# Remodelling a Nanobody Interface on an Antibiotic Biosynthesis Monooxygenase

The surface covered by the binder was a shallow, mixed patch of the target, an antibiotic biosynthesis monooxygenase from unclassified *Bermanella*. It combined a loop leading into one helix with the end of a second helix and the loop after it. The binder was a nanobody of 126 residues. Both chains were numbered sequentially as shown, not by an antibody scheme.

Target sequence: MIKVIIERNIAEGLELNYSDAIRTTLKAVLEAPGYISSQSLTDIHRPNHRLIVINWTSVQAWEKWQSSEERKNALANITPILEGGEKITVAEVR

Starting binder sequence: QVQLVESGGGLVQAGDSLRLSCAASGRSISDLAIAWFRQAPGKEREFVAAIIVRLGIIYYADSVRGRFTISKDNAKNTVNLRMNSLKSEDTAIYYCAAIDASRLQGLARPESWEYWGQGTQVTVSS

Structure prediction before any mutation:
């Protein structure tokens, strides 16, 4: 089991657009093989700095989702409203 | 290589509606992302709304969400902004902007956009 940590910075004034886009992304990822669970977090000191912690059964399951058409389509709605890109960290559960 | 001409601005009363049009030439809007920005006196240019034309994906600044509607007309090669329930805070010069849809990144920043119109004045009196 692994954790994938995704960090994003949302453009000011587009927080509602992000909330909508995340809902759609969650619907898509729930069907991905090897997906376990996810948690959306907001940085207390920088509210537009958002984090998602996603649990996957394996690195291979994450990599298949990461390169999938489904993720690409979901990301197409999100990427334009980000400041910069997203930062992805793949970590072992200890 | 893309020219944009805005129209439809004017003086209206608070609560009124206006429709702005952005006419594009040089390229089909189906290859573009098109946005509206606005600039009030003494303020920085701010994002209002955008559409990724081919995909029909639409974004609104939170401040205009529910009041403004962006739409496309491929036959006329135009993008329109219908502005309902106008407030004095909406007073600004409204600019149309465009970029190749495949290169859109950071849509809220004016520097992310390649082509700009000359602007059309919208004035909302109370």
């Amino acid at each position: 089991m692994i954790k994938v940590i995704i960090e994003r910075n949302i453009a000011e004034g587009l927080e509602l657009n992000y909330s909508d886009a995340i809902r759609t992304t969650l619907k898509a990822v729930l069907e991905a093989p090897g997906y376990i669970s996810s948690q959306s977090l907001t940085d207390i000191h920088r509210p537009n700095h958002r984090l998602i912690v996603i649990n996957w059964t394996s690195v291979q399951a994450w990599e298949k989702w990461q390169s999938s058409e489904e993720r690409k389509n979901a990301l197409a709605n999100i990427t334009p409203i980000l400041e910069g890109g997203e930062k992805i960290t793949v970590a072992e559960v200890r | 290589q893309v020219q944009l001409v805005e129209s439809g601005g004017g003086l209206v009363q608070a609560g009124d509606s206006l429709r702005l049009s952005c006419a594009a030439s040089g390229r089909s809007i189906s290859d573009l992302a098109i946005a509206w920005f606005r600039q009030a006196p003494g303020k920085e240019r701010e994002f209002v709304a955008a559409i990724i034309v081919r995909l029909g994906i639409i974004y609104y600044a939170d401040s205009v969400r529910g009041r403004f509607t962006i739409s496309k007309d491929n036959a006329k090669n135009t993008v329109n902004l219908r502005m309902n329930s106008l407030k004095s805070e909406d007073t600004a010069i409204y600019y149309c902007a465009a970029i190749d849809a495949s290169r859109l990144q950071g849509l809220a920043r004016p520097e992310s956009w390649e082509y700009w119109g000359q602007g059309t004045q919208v004035t909302v009196s109370s």

On the target, the first loop and helix supplied G13, L14, E15, L16, N17 and D20; the second helix supplied N77, and its loop P80, I81 and E83. The binder's framework held the first region. F47 packed on target L14, the backbone of Y60 hydrogen-bonded to N17, D62 bonded along G13 to L16 despite the like charge of E15, and R65 formed a salt bridge with D20. The second region was met by Y59 in CDR2 and by L104, G106, L107 and R109 in CDR3.

Structures and outcomes alike were computed, so any effect on binding reported below is a prediction and not a measurement. Each design was compared with the running best, which at the outset was the starting binder.

## 1. Y59D with L107H

This design made two swaps. The side chain of Y59 hydrogen-bonded to the backbone of target N77 and packed on P80 and I81. L107 packed on the same P80 and I81, and its backbone paired with that of P80. Together, Y59D and L107H were predicted to be a large loss for binding, and the starting binder remained the running best. The model gave no trustworthy placement for either new residue. Both swaps put a more polar side chain against a largely nonpolar patch, which may have contributed, but their effects could not be separated.

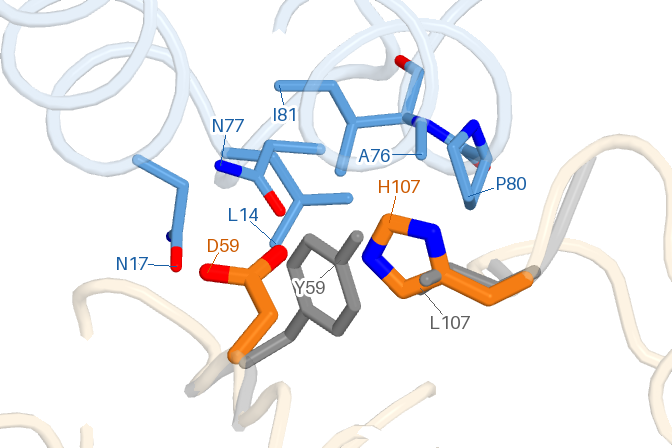
Y59D and L107H laid onto the earlier design's pose, near target L14, N17, A76, N77, P80 and I81, with old side chains gray, new ones orange and target residues blue. Throughout, dashed lines are the polar contacts of just the one model drawn; some don't hold up in repeat predictions, and the text doesn't count them.

## 2. L107Q

Here L107 was replaced alone, putting at stake its packing on target P80 and I81 and its backbone pairing with P80. With L107Q, the binder was expected to bind the target much less strongly, and the swap was not kept. No reliable contacts could be read for Q107. A likely reason is polarity: glutamine is close to leucine in size, but its amide is poorly suited to a nonpolar contact.

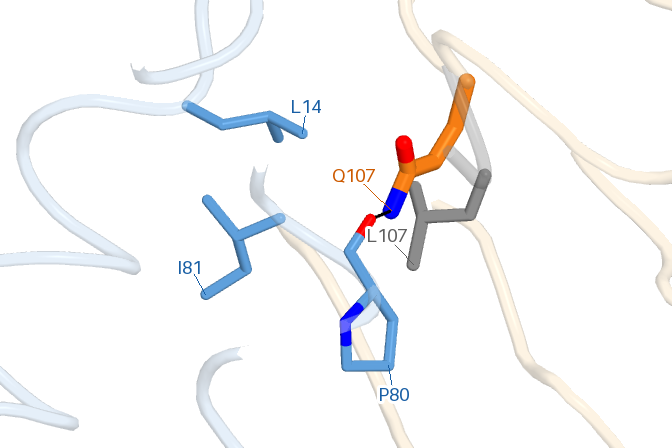
L107Q beside target L14, P80 and I81.

## 3. Y59Q

The next swap removed the aromatic ring of Y59, which lay on target P80 and I81 while its side chain hydrogen-bonded to the backbone of N77. Predicted binding after Y59Q was, tentatively, greatly reduced, and the running best was unchanged. The position of Q59 was too uncertain to interpret. Glutamine can still form hydrogen bonds, so the missing aromatic surface is the more plausible reason.

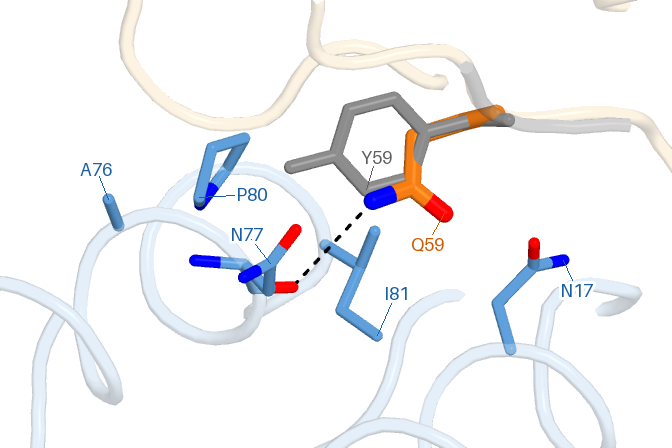
Y59Q beside target N17, A76, N77, P80 and I81.

## 4. L107N

L107N returned to the CDR3 position that packed on target P80 and I81 and paired through its backbone with P80. The annotation for L107N would read: probably a much worse binder, by prediction. The starting binder was retained. N107 had no dependable placement in the model. Asparagine is both shorter and more polar than leucine, so it probably offered little to the nonpolar surface.

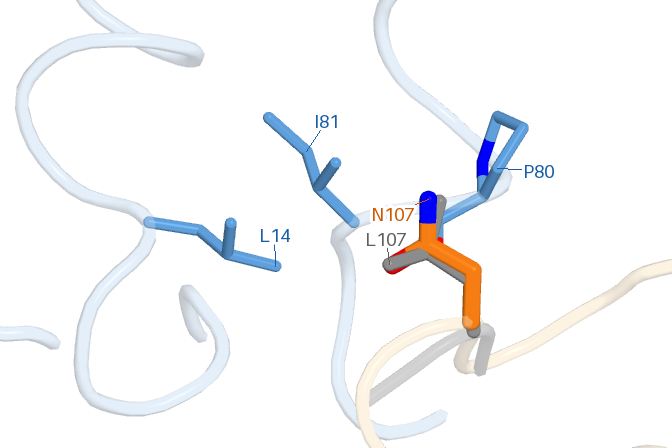
L107N beside target L14, P80 and I81.

## 5. L107N with A108P

This design combined L107N with a swap at the neighbouring residue, A108P. L107 made the P80 and I81 contacts already described, while A108 came only marginally near target A11 and L14. With both swaps made, predicted binding to the target went down sharply, and neither was carried forward. The modelled interface was again too uncertain for new contacts to be assigned. L107N alone had fared just as poorly in kind, so the polar side chain may account for much of the loss; the effect of the proline remained unknown.

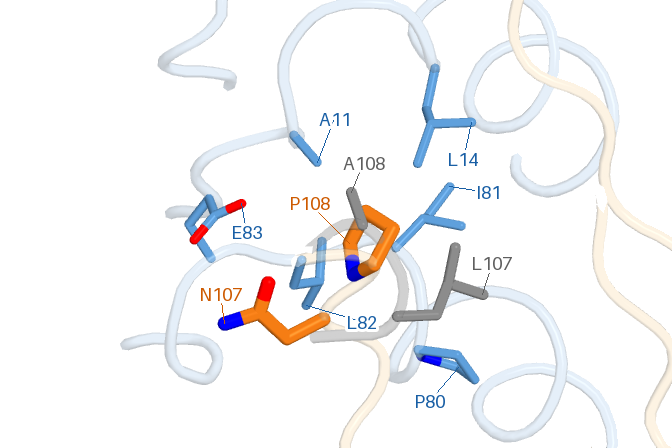
L107N and A108P laid onto the earlier design's pose, near target A11, L14, P80, I81, L82 and E83.

## 6. Y59K with Q105L

Y59K replaced the tyrosine that bonded to the backbone of target N77 and packed on P80 and I81. Q105L changed a CDR3 residue that made only slight contact with P80. The outcome for the Y59K and Q105L variant was that it was predicted to bind the target worse, though not drastically so, and the running best stood. K59 kept the hydrogen bond to the N77 backbone, added one to the N77 side chain, and packed on N77 and I81. L105 packed on target T79, and the binder's I57 gained packing on A76, but R65 no longer packed on L16. The loss of aromatic packing on P80 may have outweighed these gains, although the two swaps were not tested apart.

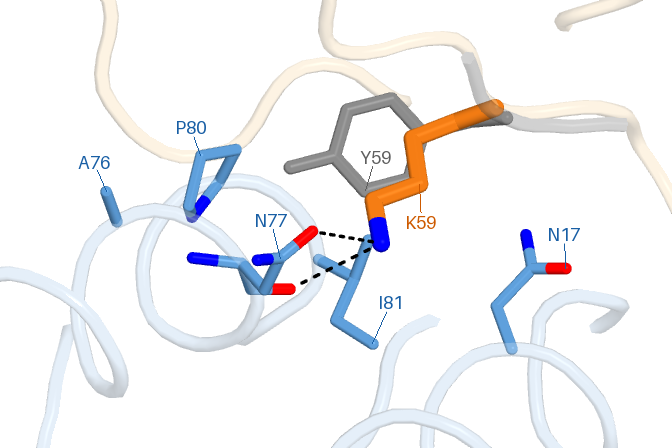
Y59K beside target N17, A76, N77, P80 and I81.

## 7. L107R with R109T

L107R placed a long, charged side chain where leucine had packed on target P80 and I81. R109T removed the arginine that packed on E83 and formed a salt bridge with it. The pair was, by prediction, a large loss for binding, and the starting binder stayed in place. No new contact was modelled with confidence. Charge against a nonpolar patch and the missing partner for E83 are both plausible reasons, and this design could not rank them.

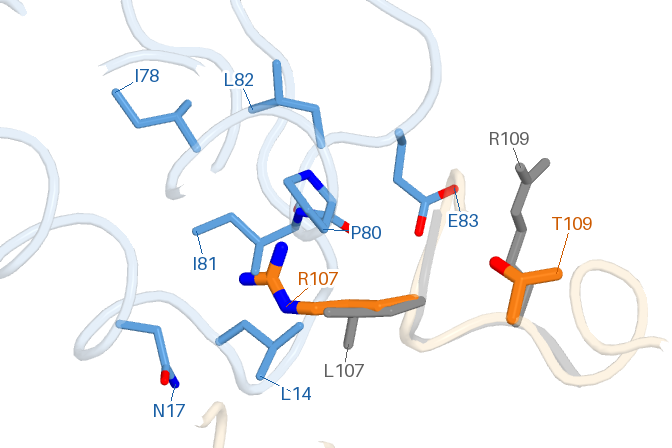
L107R and R109T laid onto the earlier design's pose, near target L14, N17, I78, P80, I81, L82 and E83.

## 8. I52L with Y59D

I52L was a conservative swap in CDR2 at a residue lying only at the edge of contact with target P80. Y59D again replaced the tyrosine that bonded to the N77 backbone and packed on P80 and I81. Edited in this way, the binder was predicted to bind the target far less strongly, so both swaps were dropped. Neither new residue could be placed reliably. Aspartate lacks the aromatic surface of tyrosine, a likely contributor, but I52L was never isolated from it.

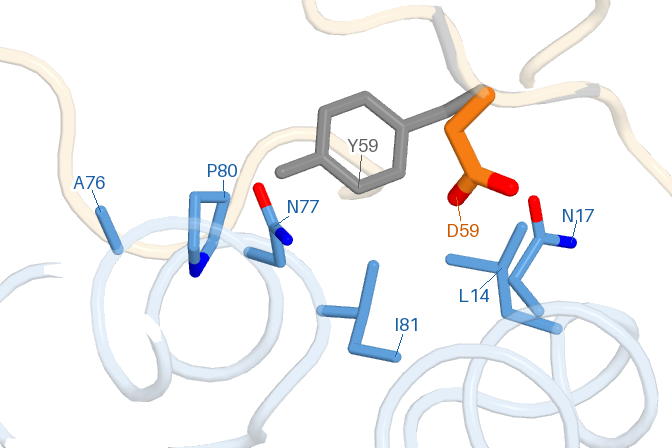
Y59D laid onto the earlier design's pose, near target L14, N17, A76, N77, P80 and I81.

## 9. L107Y with R109V

L107Y exchanged the leucine on target P80 and I81 for a bulky aromatic residue, while R109V replaced the arginine paired with E83 by an uncharged one. Predicted binding after both swaps was, tentatively, much reduced, and the running best did not change. The new side chains had no settled position in the model. Tyrosine may have been too large for the space leucine occupied, and valine cannot form a salt bridge, but the shares of the two were not resolved.

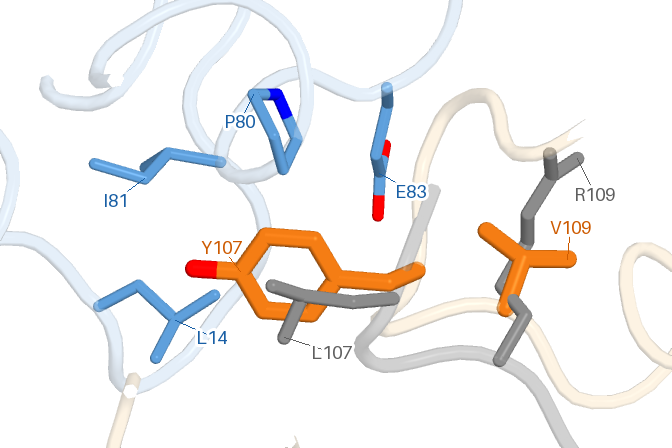
L107Y and R109V beside target L14, P80, I81 and E83.

## 10. L107F

L107F tested an aromatic residue alone at the position packing on target P80 and I81. The annotation for L107F would be: probably a much worse binder, as computed. It was set aside. The model gave no firm contacts for F107. Phenylalanine is nonpolar, so polarity cannot explain this result; its greater bulk is a more likely cause.

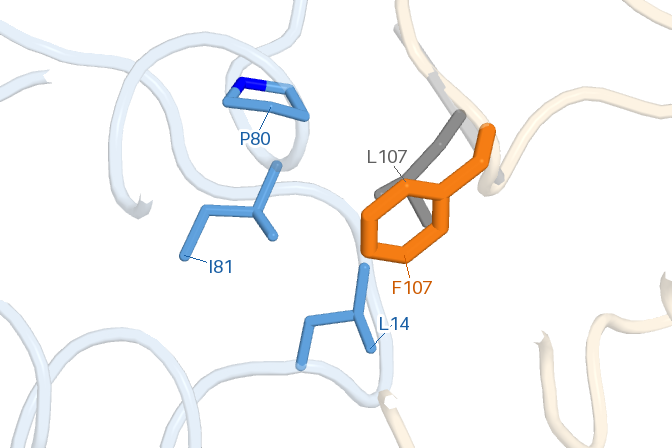
L107F beside target L14, P80 and I81.

## 11. R109K

This swap kept the positive charge at position 109, where arginine packed on target E83 and formed a salt bridge with it. With R109K made, predicted binding stayed about where it was, and the starting binder was kept. K109 made only slight contact with E83 in the model. The lost contact would have suggested a penalty, so the contacts do not explain the neutral result.

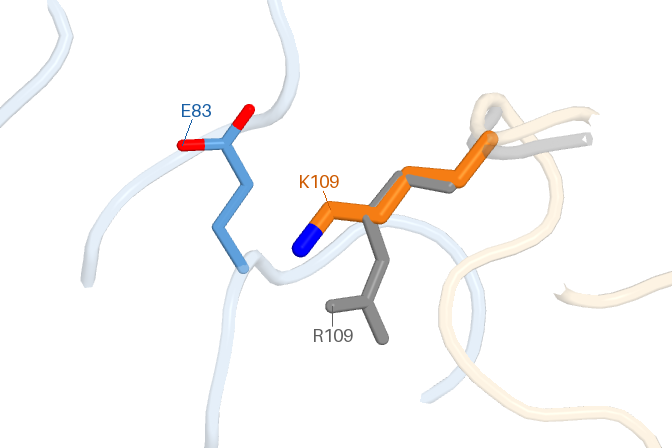
R109K beside target E83.

## 12. Y59H

Y59H exchanged one aromatic residue for a smaller, more polar one, where tyrosine bonded to the backbone of target N77 and packed on P80 and I81. The verdict on the Y59H variant was that it was predicted to bind the target far worse, and it was not adopted. H59 could not be placed with confidence. The imidazole ring offers less surface than tyrosine, which may have left P80 and I81 poorly covered.

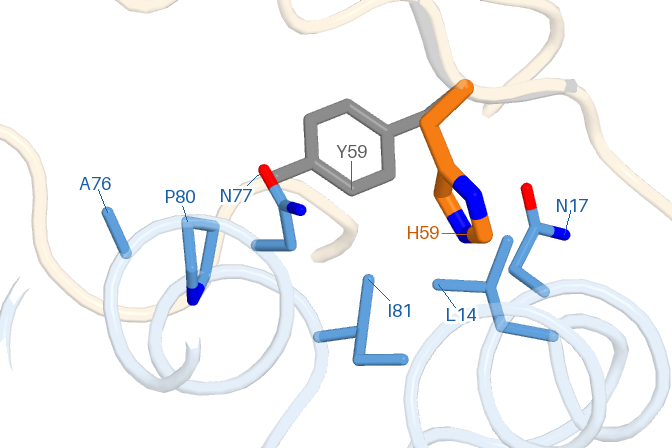
Y59H laid onto the earlier design's pose, near target L14, N17, A76, N77, P80 and I81.

## 13. Y59A

Y59A cut the side chain back to a methyl group, removing the means both to bond to the backbone of target N77 and to cover P80 and I81. It was a large predicted loss for binding, and the running best held. No reliable pose was available for A59. Alanine's small size probably explains much of the effect, since it can replace neither interaction.

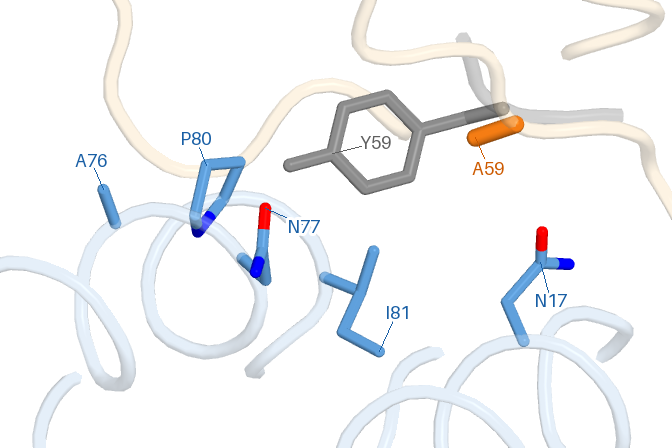
Y59A beside target N17, A76, N77, P80 and I81.

## 14. Y59R

Y59R introduced a long, positively charged side chain in place of the tyrosine on target N77, P80 and I81. Edited by Y59R, the binder was expected to bind the target much less strongly, and the starting binder was retained. The model did not settle on a position for R59. Arginine can form hydrogen bonds, but its charge probably suited the nonpolar part of the site poorly.

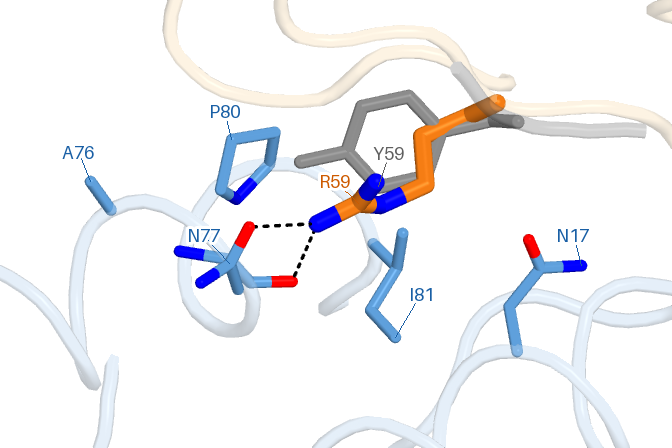
Y59R beside target N17, A76, N77, P80 and I81.

## 15. G106K with L107V

This design changed two adjacent CDR3 residues. G106 paired through its backbone with that of target P80; L107 did the same and also packed on P80 and I81. Predicted binding after G106K and L107V was, tentatively, greatly improved, and the pair became the new running best. The K106 side chain hydrogen-bonded to the backbone of T79, L82 and G84 and packed on G84. V107 kept the backbone pairing and the packing on P80, though not that on I81. Elsewhere in the binder, I57 gained packing on N77 and Y59 on N17. The new lysine bonds are a plausible source of the gain, but the swaps were not separated.

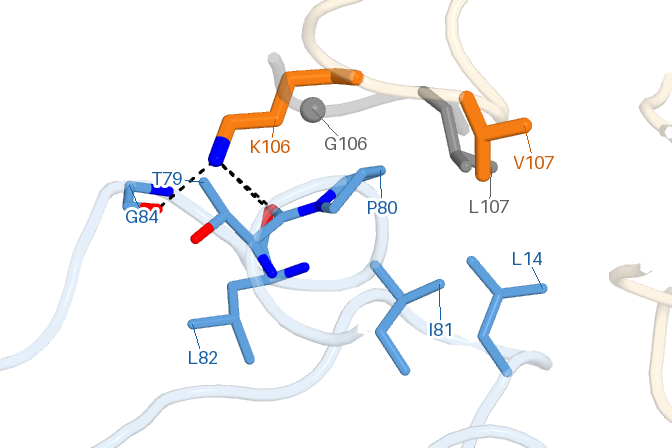
G106K and L107V beside target L14, T79, P80, I81, L82 and G84.

## 16. L55R

Made on the new running best, L55R changed a CDR2 residue with no steady contact to the target. The annotation for L55R would be: probably a better binder, as modelled. The swap was carried forward. R55 hydrogen-bonded to the side chain of target N77, and the binder's K106 gained packing on P80. A polar, extended side chain facing asparagine probably made use of a position that had been idle.

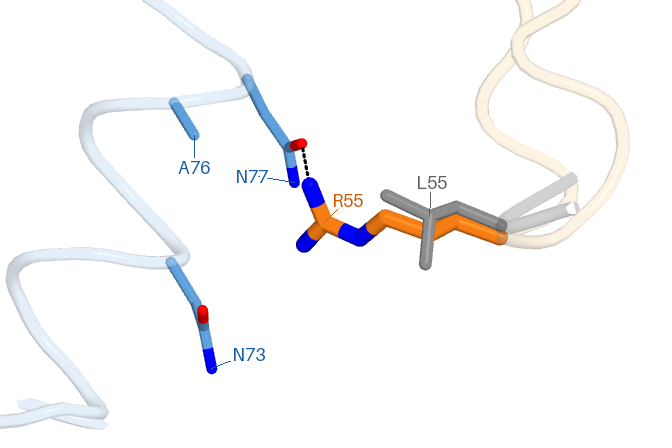
L55R beside target N73, A76 and N77.

## 17. R109K

R109K was tried again, now in the improved binder, where R109 formed a salt bridge with target E83. With this swap made, predicted binding again stayed about level, and R109 was kept. K109 preserved the salt bridge, and the binder's Y59 gained packing on N77. Since both residues are positively charged, either could plausibly serve opposite E83.

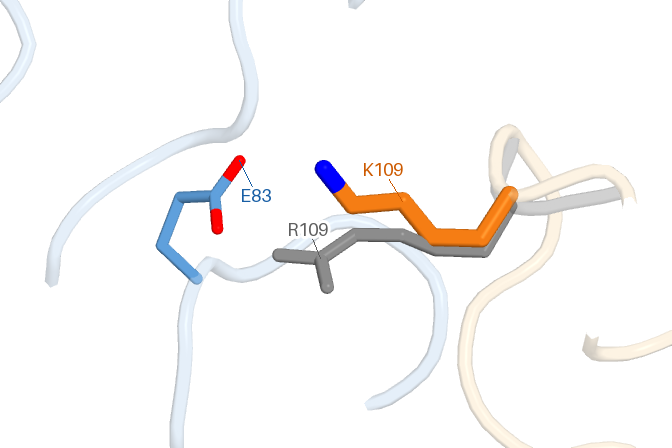
R109K beside target E83.

## 18. Y59P

In the running best, Y59 packed on target N17, P80 and I81 and bonded to the N77 backbone. Y59P replaced it with a compact residue that has no side-chain hydrogen-bonding group. The result for the Y59P variant was that it was predicted to bind the target far worse, and it was rejected. P59 made only marginal contact with N17 and I81. R55 lost its bond to N77, and K106 lost its packing on P80 and its bond to the L82 backbone. The missing aromatic side chain probably weakened the contact directly.

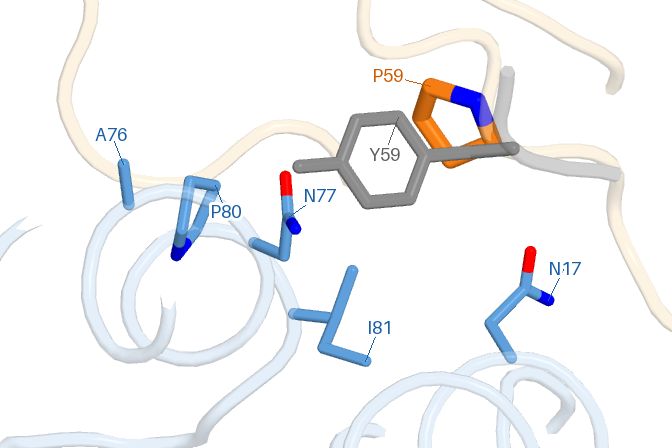
Y59P beside target N17, A76, N77, P80 and I81.

## 19. Y59W

Y59W replaced the same tyrosine, with its contacts to target N17, N77, P80 and I81, by a larger aromatic residue. It was a predicted gain for binding, and it entered the running best. W59 kept the hydrogen bond to the N77 backbone and the packing on N17, P80 and I81, and added packing on N77. The binder's R55 now bonded to N73 instead of N77, and I57 also packed on A76. The broader aromatic surface is the likely reason.

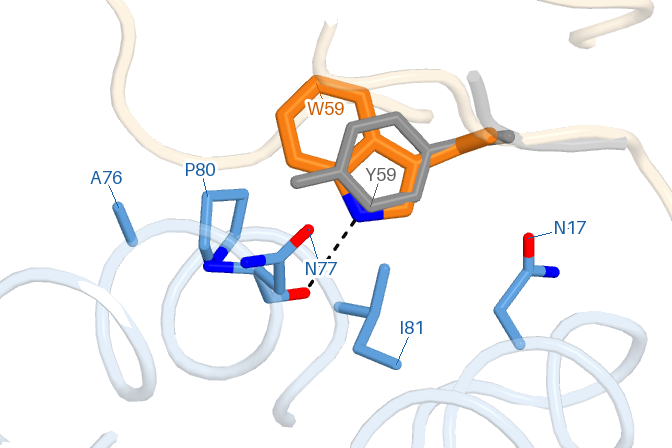
Y59W beside target N17, A76, N77, P80 and I81.

## The overall best design

The overall best was the starting binder with L55R, Y59W, G106K and L107V. It was predicted to bind far more strongly than the start, through a confidently modelled interface.

Best binder sequence: QVQLVESGGGLVQAGDSLRLSCAASGRSISDLAIAWFRQAPGKEREFVAAIIVRRGIIWYADSVRGRFTISKDNAKNTVNLRMNSLKSEDTAIYYCAAIDASRLQKVARPESWEYWGQGTQVTVSS

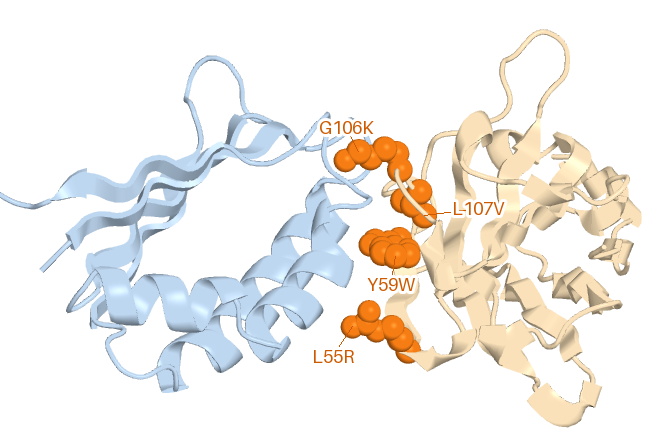
The whole final complex, with the target pale blue, the binder pale orange and the side chains that differ from the start shown as orange spheres.

## What this target wants from a binder

The predictions favored a large aromatic side chain at binder position 59 that could both cover target N17, P80 and I81 and hydrogen-bond to the N77 backbone. Tryptophan was preferred to tyrosine. Small, acidic, basic and amide side chains all fared worse there, as did histidine and proline, although aspartate and lysine were tested only alongside other swaps.

At position 107, they favored a compact, branched aliphatic residue against P80. Polar, charged and aromatic replacements were all predicted to be much worse, several of them on their own. Valine succeeded only together with G106K, so its own merit over leucine is unknown. The same doubt applies to lysine at 106, whose bonds to the backbone of T79, L82 and G84 nevertheless make a long, basic side chain a reasonable choice.

At position 55, a long, polar, basic side chain suited the asparagines N73 and N77. Position 109 accepted either arginine or lysine opposite E83; uncharged residues there were tested only beside unfavorable swaps at 107, so their cost is uncertain. The framework contacts of F47, Y60, D62 and R65 with the first loop and helix persisted in the best design but were never varied, so keeping them is a cautious choice, not a tested rule.